# Side-chain substitutions at a nanobody interface with a bacterial cytoplasmic protein

## The starting design

The starting design was a nanobody of 112 residues, placed against a cytoplasmic protein from Enterobacterales, or possibly one domain of that protein. Every structure and effect described here was computed, and none was confirmed by experiment.

Target sequence: MNIWLVSWQTDAGSNTYEYHALLKGTDCALAEPACERMGTTWWPEAQPVSSEGCYWQFTRGQVWLKSLFLLDGQQGKTLSDLGVFDEWTISGTPDAPVICDNGGSRWEDHRN

Starting nanobody sequence: EVQLVESGGGLVQAGGSLRLSCVASGITIGNHVMAWYRQPPGNERDWVATILVLRTTYADSVKGRFTVSRDNAKNTLYLQMNSLEPEDTATYYCWDPASEIWGQGTLVTVSS

Predicted starting complex, target first:
Amino acid sequence: MNIWLVSWQTDAGSNTYEYHALLKGTDCALAEPACERMGTTWWPEAQPVSSEGCYWQFTRGQVWLKSLFLLDGQQGKTLSDLGVFDEWTISGTPDAPVICDNGGSRWEDHRN
Amino acid sequence: EVQLVESGGGLVQAGGSLRLSCVASGITIGNHVMAWYRQPPGNERDWVATILVLRTTYADSVKGRFTVSRDNAKNTLYLQMNSLEPEDTATYYCWDPASEIWGQGTLVTVSS
């Protein structure tokens, strides 16, 4: 089981927010495709106006991936045990990654 | 303090090649999203390429000609530019989205 600390920044109007979460999965090849899907579906009622790698522009604002930090076993256990991060399990394929919380709800279902 | 220092720019004939370097300090770039942008004379800054841990993405205008890479031991981001065209003339910047720091830029001039 691999665990990443993923860090995002989003700007909407005059508001700036950071989002930090744990991604978990057994297939390292899914981490980056999952991040791309998270970015392109940050606001699922809208499509990105433009994309610049890991930077997505929407009409309501913008979001970008800041880092994708693969944690070692102790780091992953420590951050998970704090209980303060959302935790997402990644699965599926690189072309169709699936991102779910511990309750089985999809990432996209949280984006409203 | 985060600093990014670009080098390797210069004057080159059309069809030639250059390799740009961006040396980072104050961060460890291996887990950061890193990007190259360029600003043609009298124009806005344009996205060129982005690298996450393994995955790279490119603007359509440079795809197949430019390659972004990094050397984590040297904390350095590279942009290999092949088959250069006069339209590639610009100041090239490296960008660290996590710290929101830009480098100072390095000028590339492609002569016909």

Residues are numbered sequentially along each chain, not by an antibody numbering scheme.

The nanobody lay along a target strand running from W64 to F69. In CDR1, N31 and V33 made backbone-to-backbone hydrogen bonds with target L68 and K66, respectively. CDR2 reached across to the helical target residues E32 and E36, while CDR3 met target W64, K66 and Q9. From the framework, Y37 hydrogen-bonded to target E52, and W47 rested against target E52 and G53.

Each mutant carried one substitution and was compared with its parent, the best design at that point.

## The CDR2 and CDR3 contacts

The L52S variant showed greatly reduced predicted binding to the target. In the parent, this CDR2 leucine had nestled against target E32, L65 and L68, linking the helix to the strand. The serine mutant could not be placed reliably on the target. A short, polar side chain cannot cover two leucines as another leucine can, so the loss of a hydrophobic anchor was the likely cause.

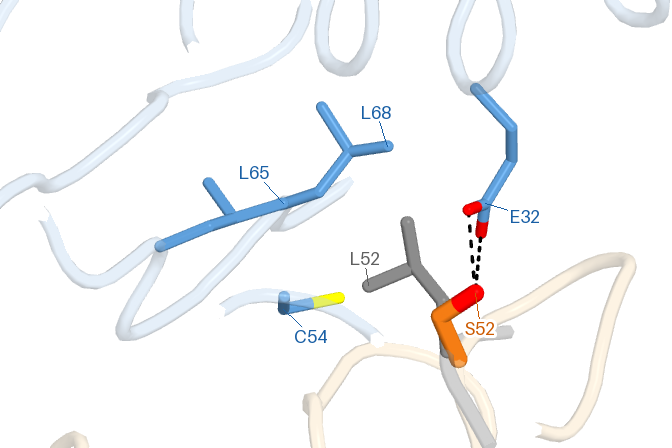
L52S is shown near target E32, C54, L65 and L68, with the old side chain in gray, the new one in orange and the target's residues in blue. Dashes in these pictures mark polar contacts in a single prediction; the discussion ignores those that don't recur across predictions.

After T50V, the predicted affinity for the target was much lower. T50, in CDR2, had lain against target G53 in a loop, and the mutant had no dependable binding geometry. Valine has nearly the shape of threonine but carries a methyl group in place of the hydroxyl. This suggested that the hydroxyl mattered, although it had no evident hydrogen-bond partner on the target.

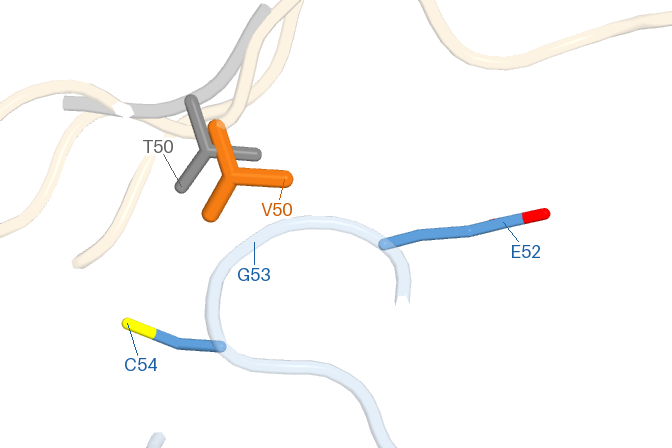
T50V is shown with target E52, G53 and C54, the mutant being laid onto the parent's pose.

Modeled binding under A98W was severely impaired. The small CDR3 alanine had sat against target K66, and with tryptophan in its place the position of the nanobody became uncertain. An indole ring can lie favorably along a lysine side chain, but it needs room, and this site probably offered too little.

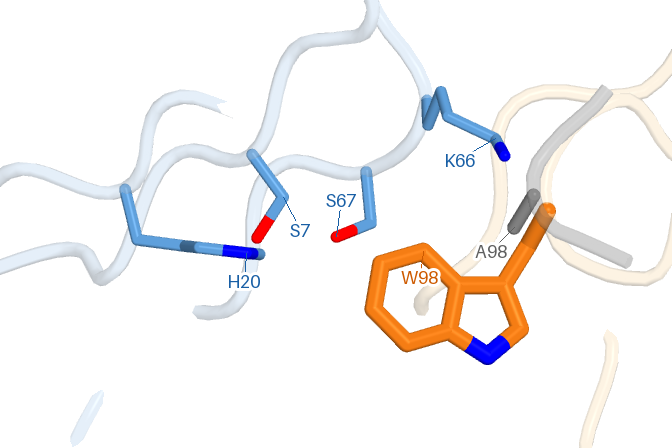
A98W is shown with target S7, H20, K66 and S67.

The calculation for E100S suggested far poorer binding. E100, also in CDR3, had formed a hydrogen bond with target Q9, whereas the mutant yielded no trustworthy complex. Serine can form hydrogen bonds too, but it lacks both the reach and the negative charge of glutamate, and either might have been needed here.

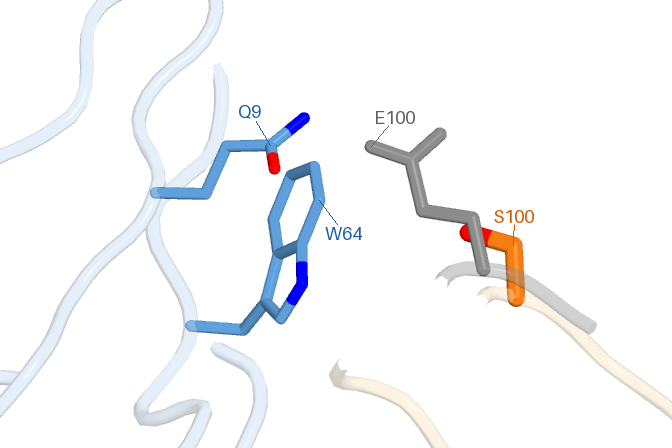
E100S is shown with target Q9 and W64.

When R55Q was modeled, the stability of the complex was essentially unaffected. R55, in CDR2, had lain against target E32, hydrogen-bonded to it through the backbone, and formed a salt bridge with target E36. Glutamine kept both interactions with E32 and gave up the salt bridge. That charge pair therefore seemed to contribute little, as is common for salt bridges open to water. With no gain from the change, the starting design remained the parent.

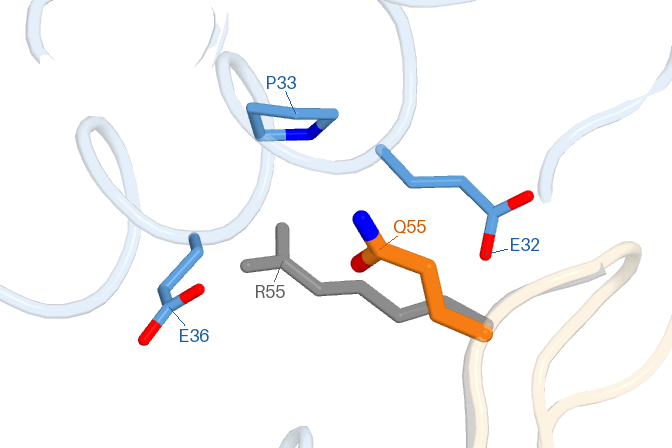
R55Q is shown with target E32, P33 and E36.

## CDR1 and the far end of CDR2

If G30I were made, the calculation indicated, binding would probably be improved. Neither glycine nor isoleucine at this CDR1 position made a persistent contact with the target, and elsewhere the backbone hydrogen bond from nanobody P97 to target W64 was lost. The contacts thus did not explain the gain. A branched side chain restricts a backbone that glycine leaves flexible, so it may have steadied the loop. G30I was carried forward as the new parent.

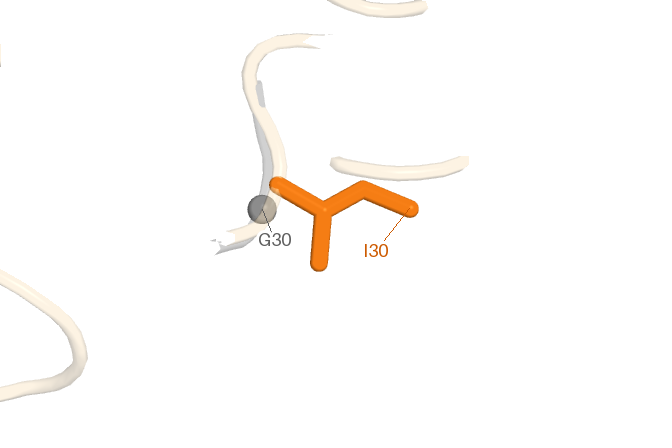
G30I is shown with no target residue close enough to be drawn.

The T57G variant was predicted to bind far more weakly than this parent. T57, at the end of CDR2, had only grazed target G53, yet without it the nanobody found no well-defined place on the target. So light a contact hardly accounted for the effect. Threonine favors an extended backbone and glycine loosens one, so the damage may have been to the nanobody's own structure.

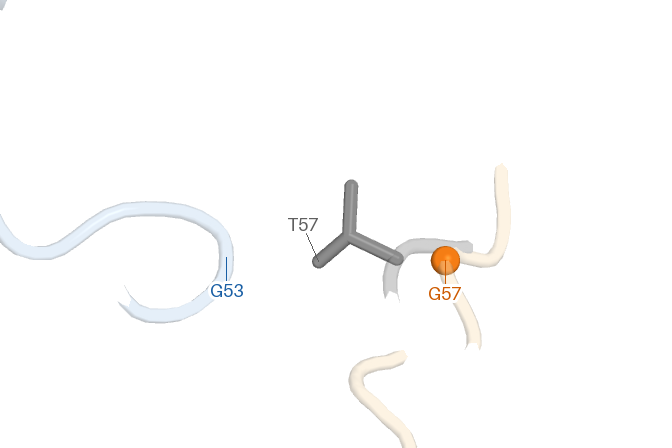
T57G is shown with target G53.

After V33T, the computed affinity fell sharply. V33, in CDR1, had fitted against target C54, L65 and K66 while its backbone paired with that of K66. No reliable arrangement emerged for the mutant. Threonine preserves the branched shape of valine, which pointed to polarity as the problem: a hydroxyl had been introduced into a largely nonpolar contact.

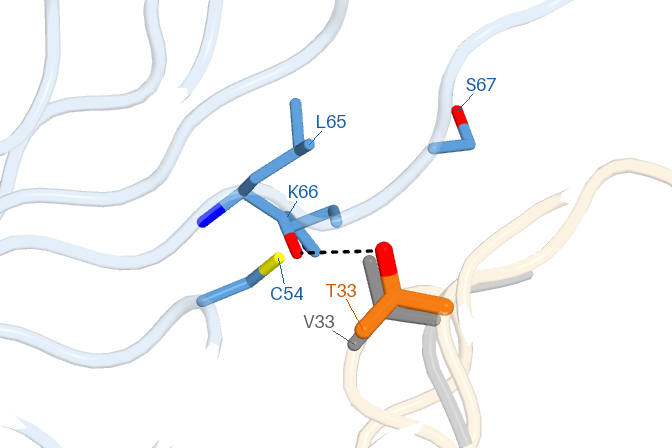
V33T is shown with target C54, L65, K66 and S67.

Predicted binding under N31T was also greatly impaired. The side chain of N31, in CDR1, had leaned on target F69, and its backbone had hydrogen-bonded to target L68. The threonine mutant could not be docked with any certainty. Threonine branches close to the main chain and tolerates fewer backbone conformations than asparagine, so it may have disturbed the pairing with the target strand.

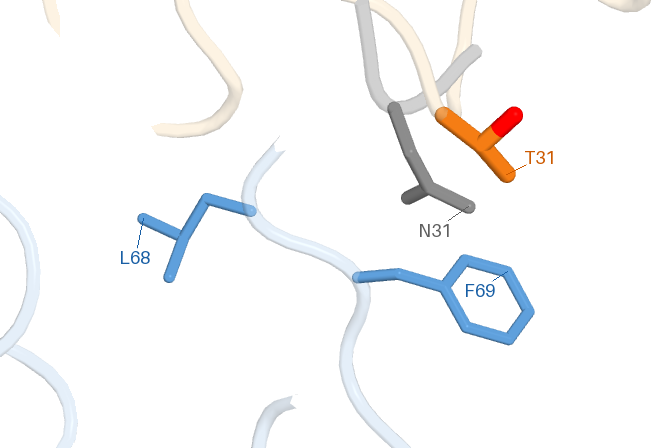
N31T is shown with target L68 and F69.

Evaluating N31D suggested much poorer binding. Here too, the parent's contacts with target L68 and F69 gave way to an ill-defined complex. Aspartate is almost the same size as asparagine, so bulk was an unlikely explanation. More plausibly, a negative charge was costly beside a phenyl ring and a backbone pairing, where it would be partly shielded from water.

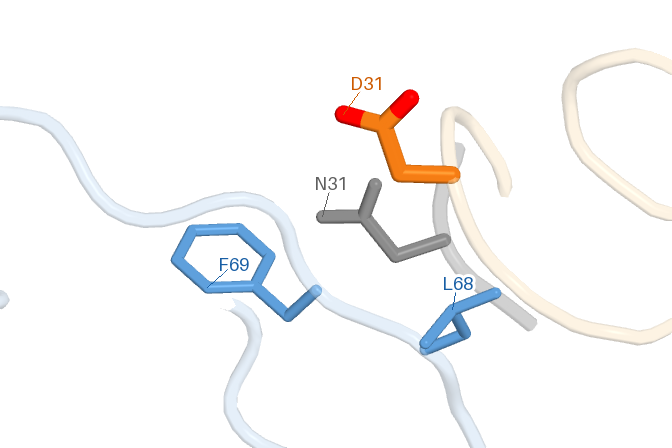
N31D is shown with target L68 and F69.

## Along the target strand

When A98Y was modeled, the complex was destabilized. The tyrosine retained alanine's contact with target K66, extended to target S67 and added a backbone hydrogen bond to K66. Nanobody L54 also came to rest against target E32. These additions did not explain the decline, and they showed that more contact need not mean a better design. Taken with A98W, the result suggested that position 98 accommodated large rings poorly, the larger ring faring worse.

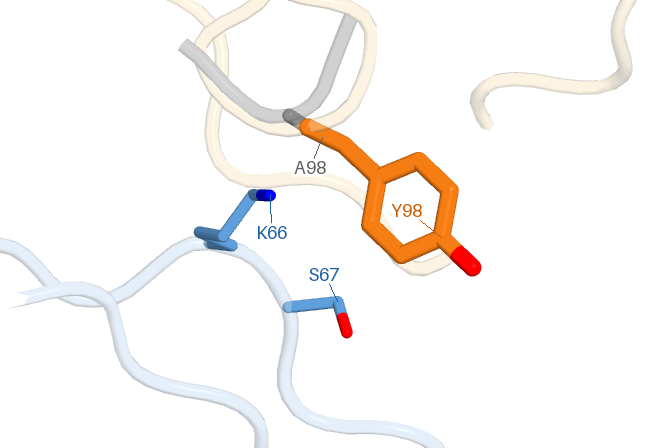
A98Y is shown with target K66 and S67.

If V53K were made, binding would be expected to be badly compromised. V53, in CDR2, had only brushed target E32 and L68, and the lysine mutant lacked a credible binding mode. A lysine near a glutamate might be expected to form a salt bridge, but no such benefit appeared. The long, charged side chain may have been unwelcome beside the target leucine, or it may have unsettled the loop that presented nanobody L52.

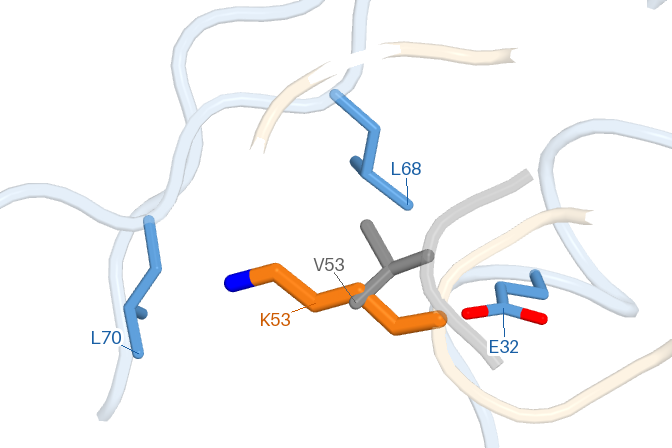
V53K is shown with target E32, L68 and L70.

The N31G variant showed greatly improved predicted binding. Glycine kept the backbone hydrogen bond with target L68 but gave up the side-chain contact with target F69, and nanobody Y37 lost its close packing with target E52. Since contacts were only lost, they could not account for the gain. One reading fitted all the variants at position 31: the backbone pairing was what mattered, and glycine, flexible and without a side chain, achieved it more easily than asparagine, threonine or aspartate. The design with G30I and N31G became the parent.

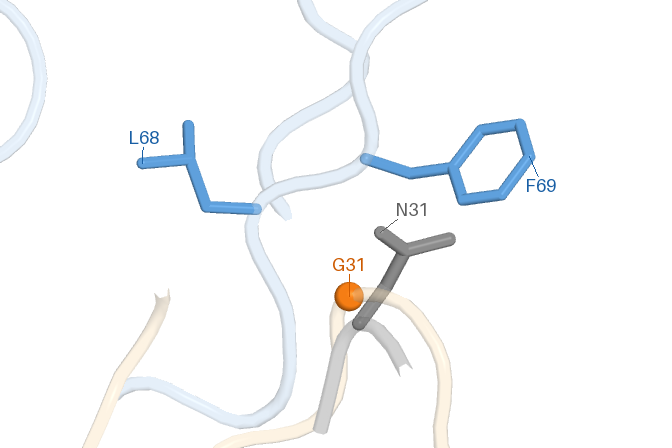
N31G is shown with target L68 and F69.

## Around target K66 and the neighboring loop

After E100N, the predicted affinity was lower. In this parent, nanobody E100 formed a salt bridge with target K66, whereas the asparagine held no lasting contact with the target. Nanobody Y37 regained its packing with target E52, and nanobody W95 met target Y55, but these changes did not compensate. Both serine and asparagine had now fallen short at position 100, consistent with a need for a long, acidic side chain that could reach its polar partners.

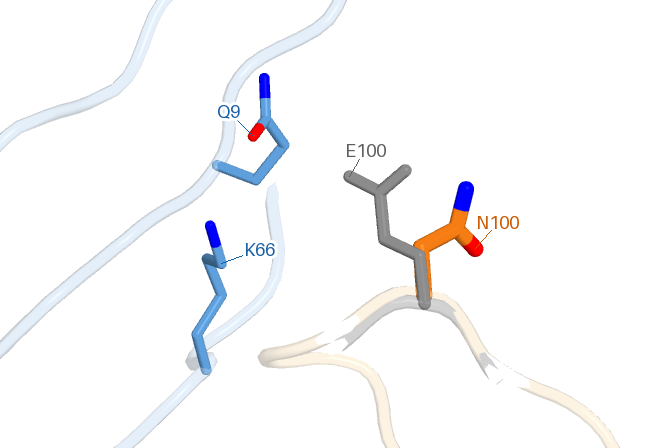
E100N is shown with target Q9 and K66.

Modeled binding under V33T, now tested in the parent carrying G31, was again severely impaired. This time the contacts could be examined. Threonine kept the contact with target C54 and the backbone pairing with target K66, but it exchanged valine's packing against target L65 and K66 for hydrogen bonds to their backbones. Nanobody P97 also gained a backbone hydrogen bond to K66. The new polar bonds apparently did not repay the loss of nonpolar packing and the cost of stripping water from a hydroxyl.

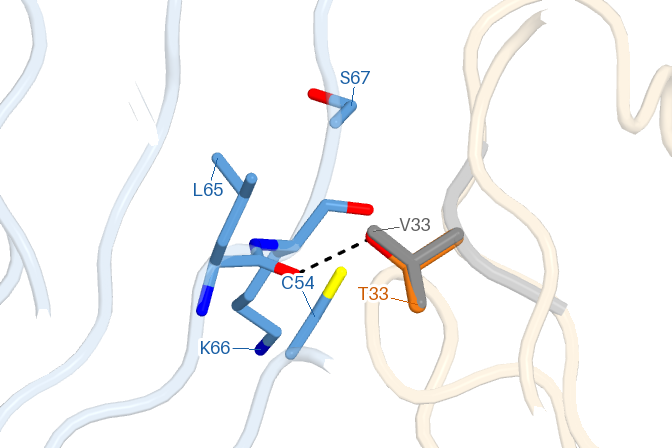
V33T is shown in the G31 background with target C54, L65, K66 and S67.

The calculation for T50Y suggested far poorer binding. Tyrosine lay against target G53 as threonine had, and nanobody A98 gained a backbone hydrogen bond to target K66, so the contacts revealed no obvious fault. A glycine in the target allows a close approach, which a large ring may have hindered. Alongside T50V, this implied that position 50 required both small size and polarity.

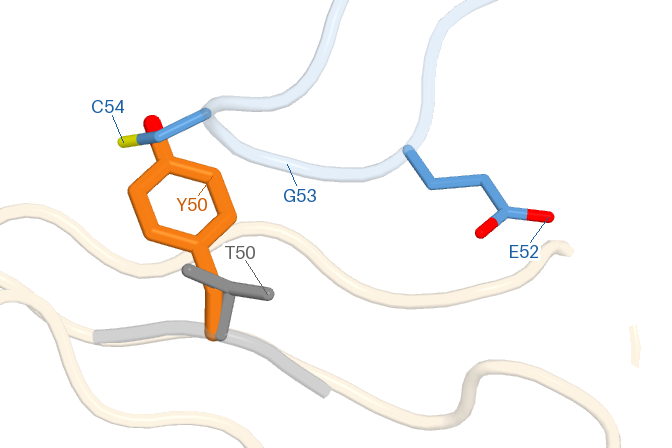
T50Y is shown with target E52, G53 and C54.

When P97A was modeled, the complex was stabilized. Proline and alanine at this CDR3 position both made only glancing contact with target W64, L65 and K66. The differences lay with their neighbors: nanobody W95 and E100 now settled against target W64, and A98 formed a backbone hydrogen bond to target K66. Removing the proline ring probably freed the loop to fit the strand more closely. P97A was retained.

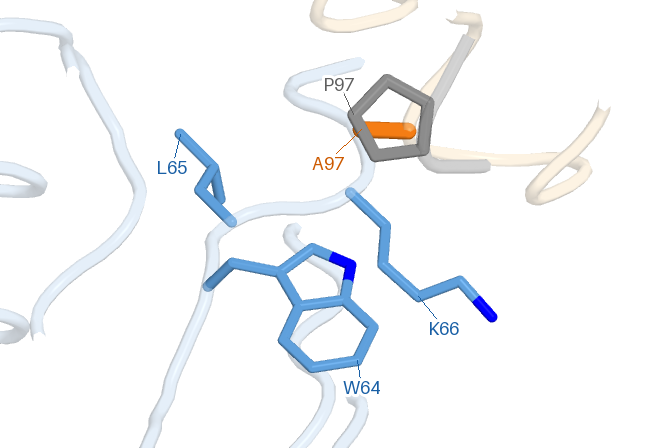
P97A is shown with target W64, L65 and K66.

## The resulting interface

The best design combined G30I, N31G and P97A. It was predicted to bind far better than the starting design, and its modeled interface was well defined.

Final nanobody sequence: EVQLVESGGGLVQAGGSLRLSCVASGITIIGHVMAWYRQPPGNERDWVATILVLRTTYADSVKGRFTVSRDNAKNTLYLQMNSLEPEDTATYYCWDAASEIWGQGTLVTVSS

In this complex, nanobody I30 lay against target F69, a contact not seen consistently when the isoleucine was introduced. The backbones of nanobody V53, L54 and R55 all hydrogen-bonded to target E32. Nanobody E100 kept its salt bridge with target K66, although it also sat near the like charge of target E18.

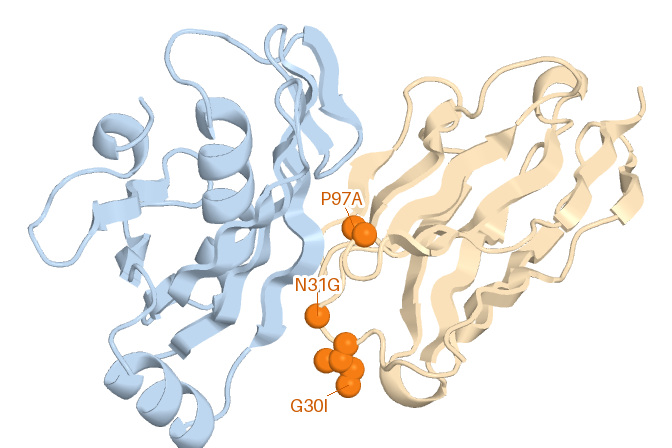
The whole final complex is shown with the target in pale blue, the nanobody in pale orange and the side chains that differ from the start as orange spheres.

## What the target wants from a binder

The predictions favored a binder that paired its backbone with target K66 and L68 and covered the nearby nonpolar surface. On the nanobody, this meant valine at 33 against target C54, L65 and K66, and leucine at 52 against target L65 and L68. Position 50 was best served by a small, polar threonine beside target G53, and position 100 by a glutamate within reach of target K66. Framework Y37 and W47 remained at target E52, but were never varied.

Loop shape appeared to matter as much as direct contact. The predictions favored isoleucine at 30, glycine at 31 and alanine at 97, with valine kept at 53 and threonine at 57. At 55, glutamine served about as well as arginine, so the salt bridge to target E36 seemed optional.

The changes to avoid, by these predictions, were hydroxyl groups at 33 and 52, valine or tyrosine at 50, large aromatic rings at 98, threonine or aspartate at 31, lysine at 53, glycine at 57, and short, neutral side chains at 100.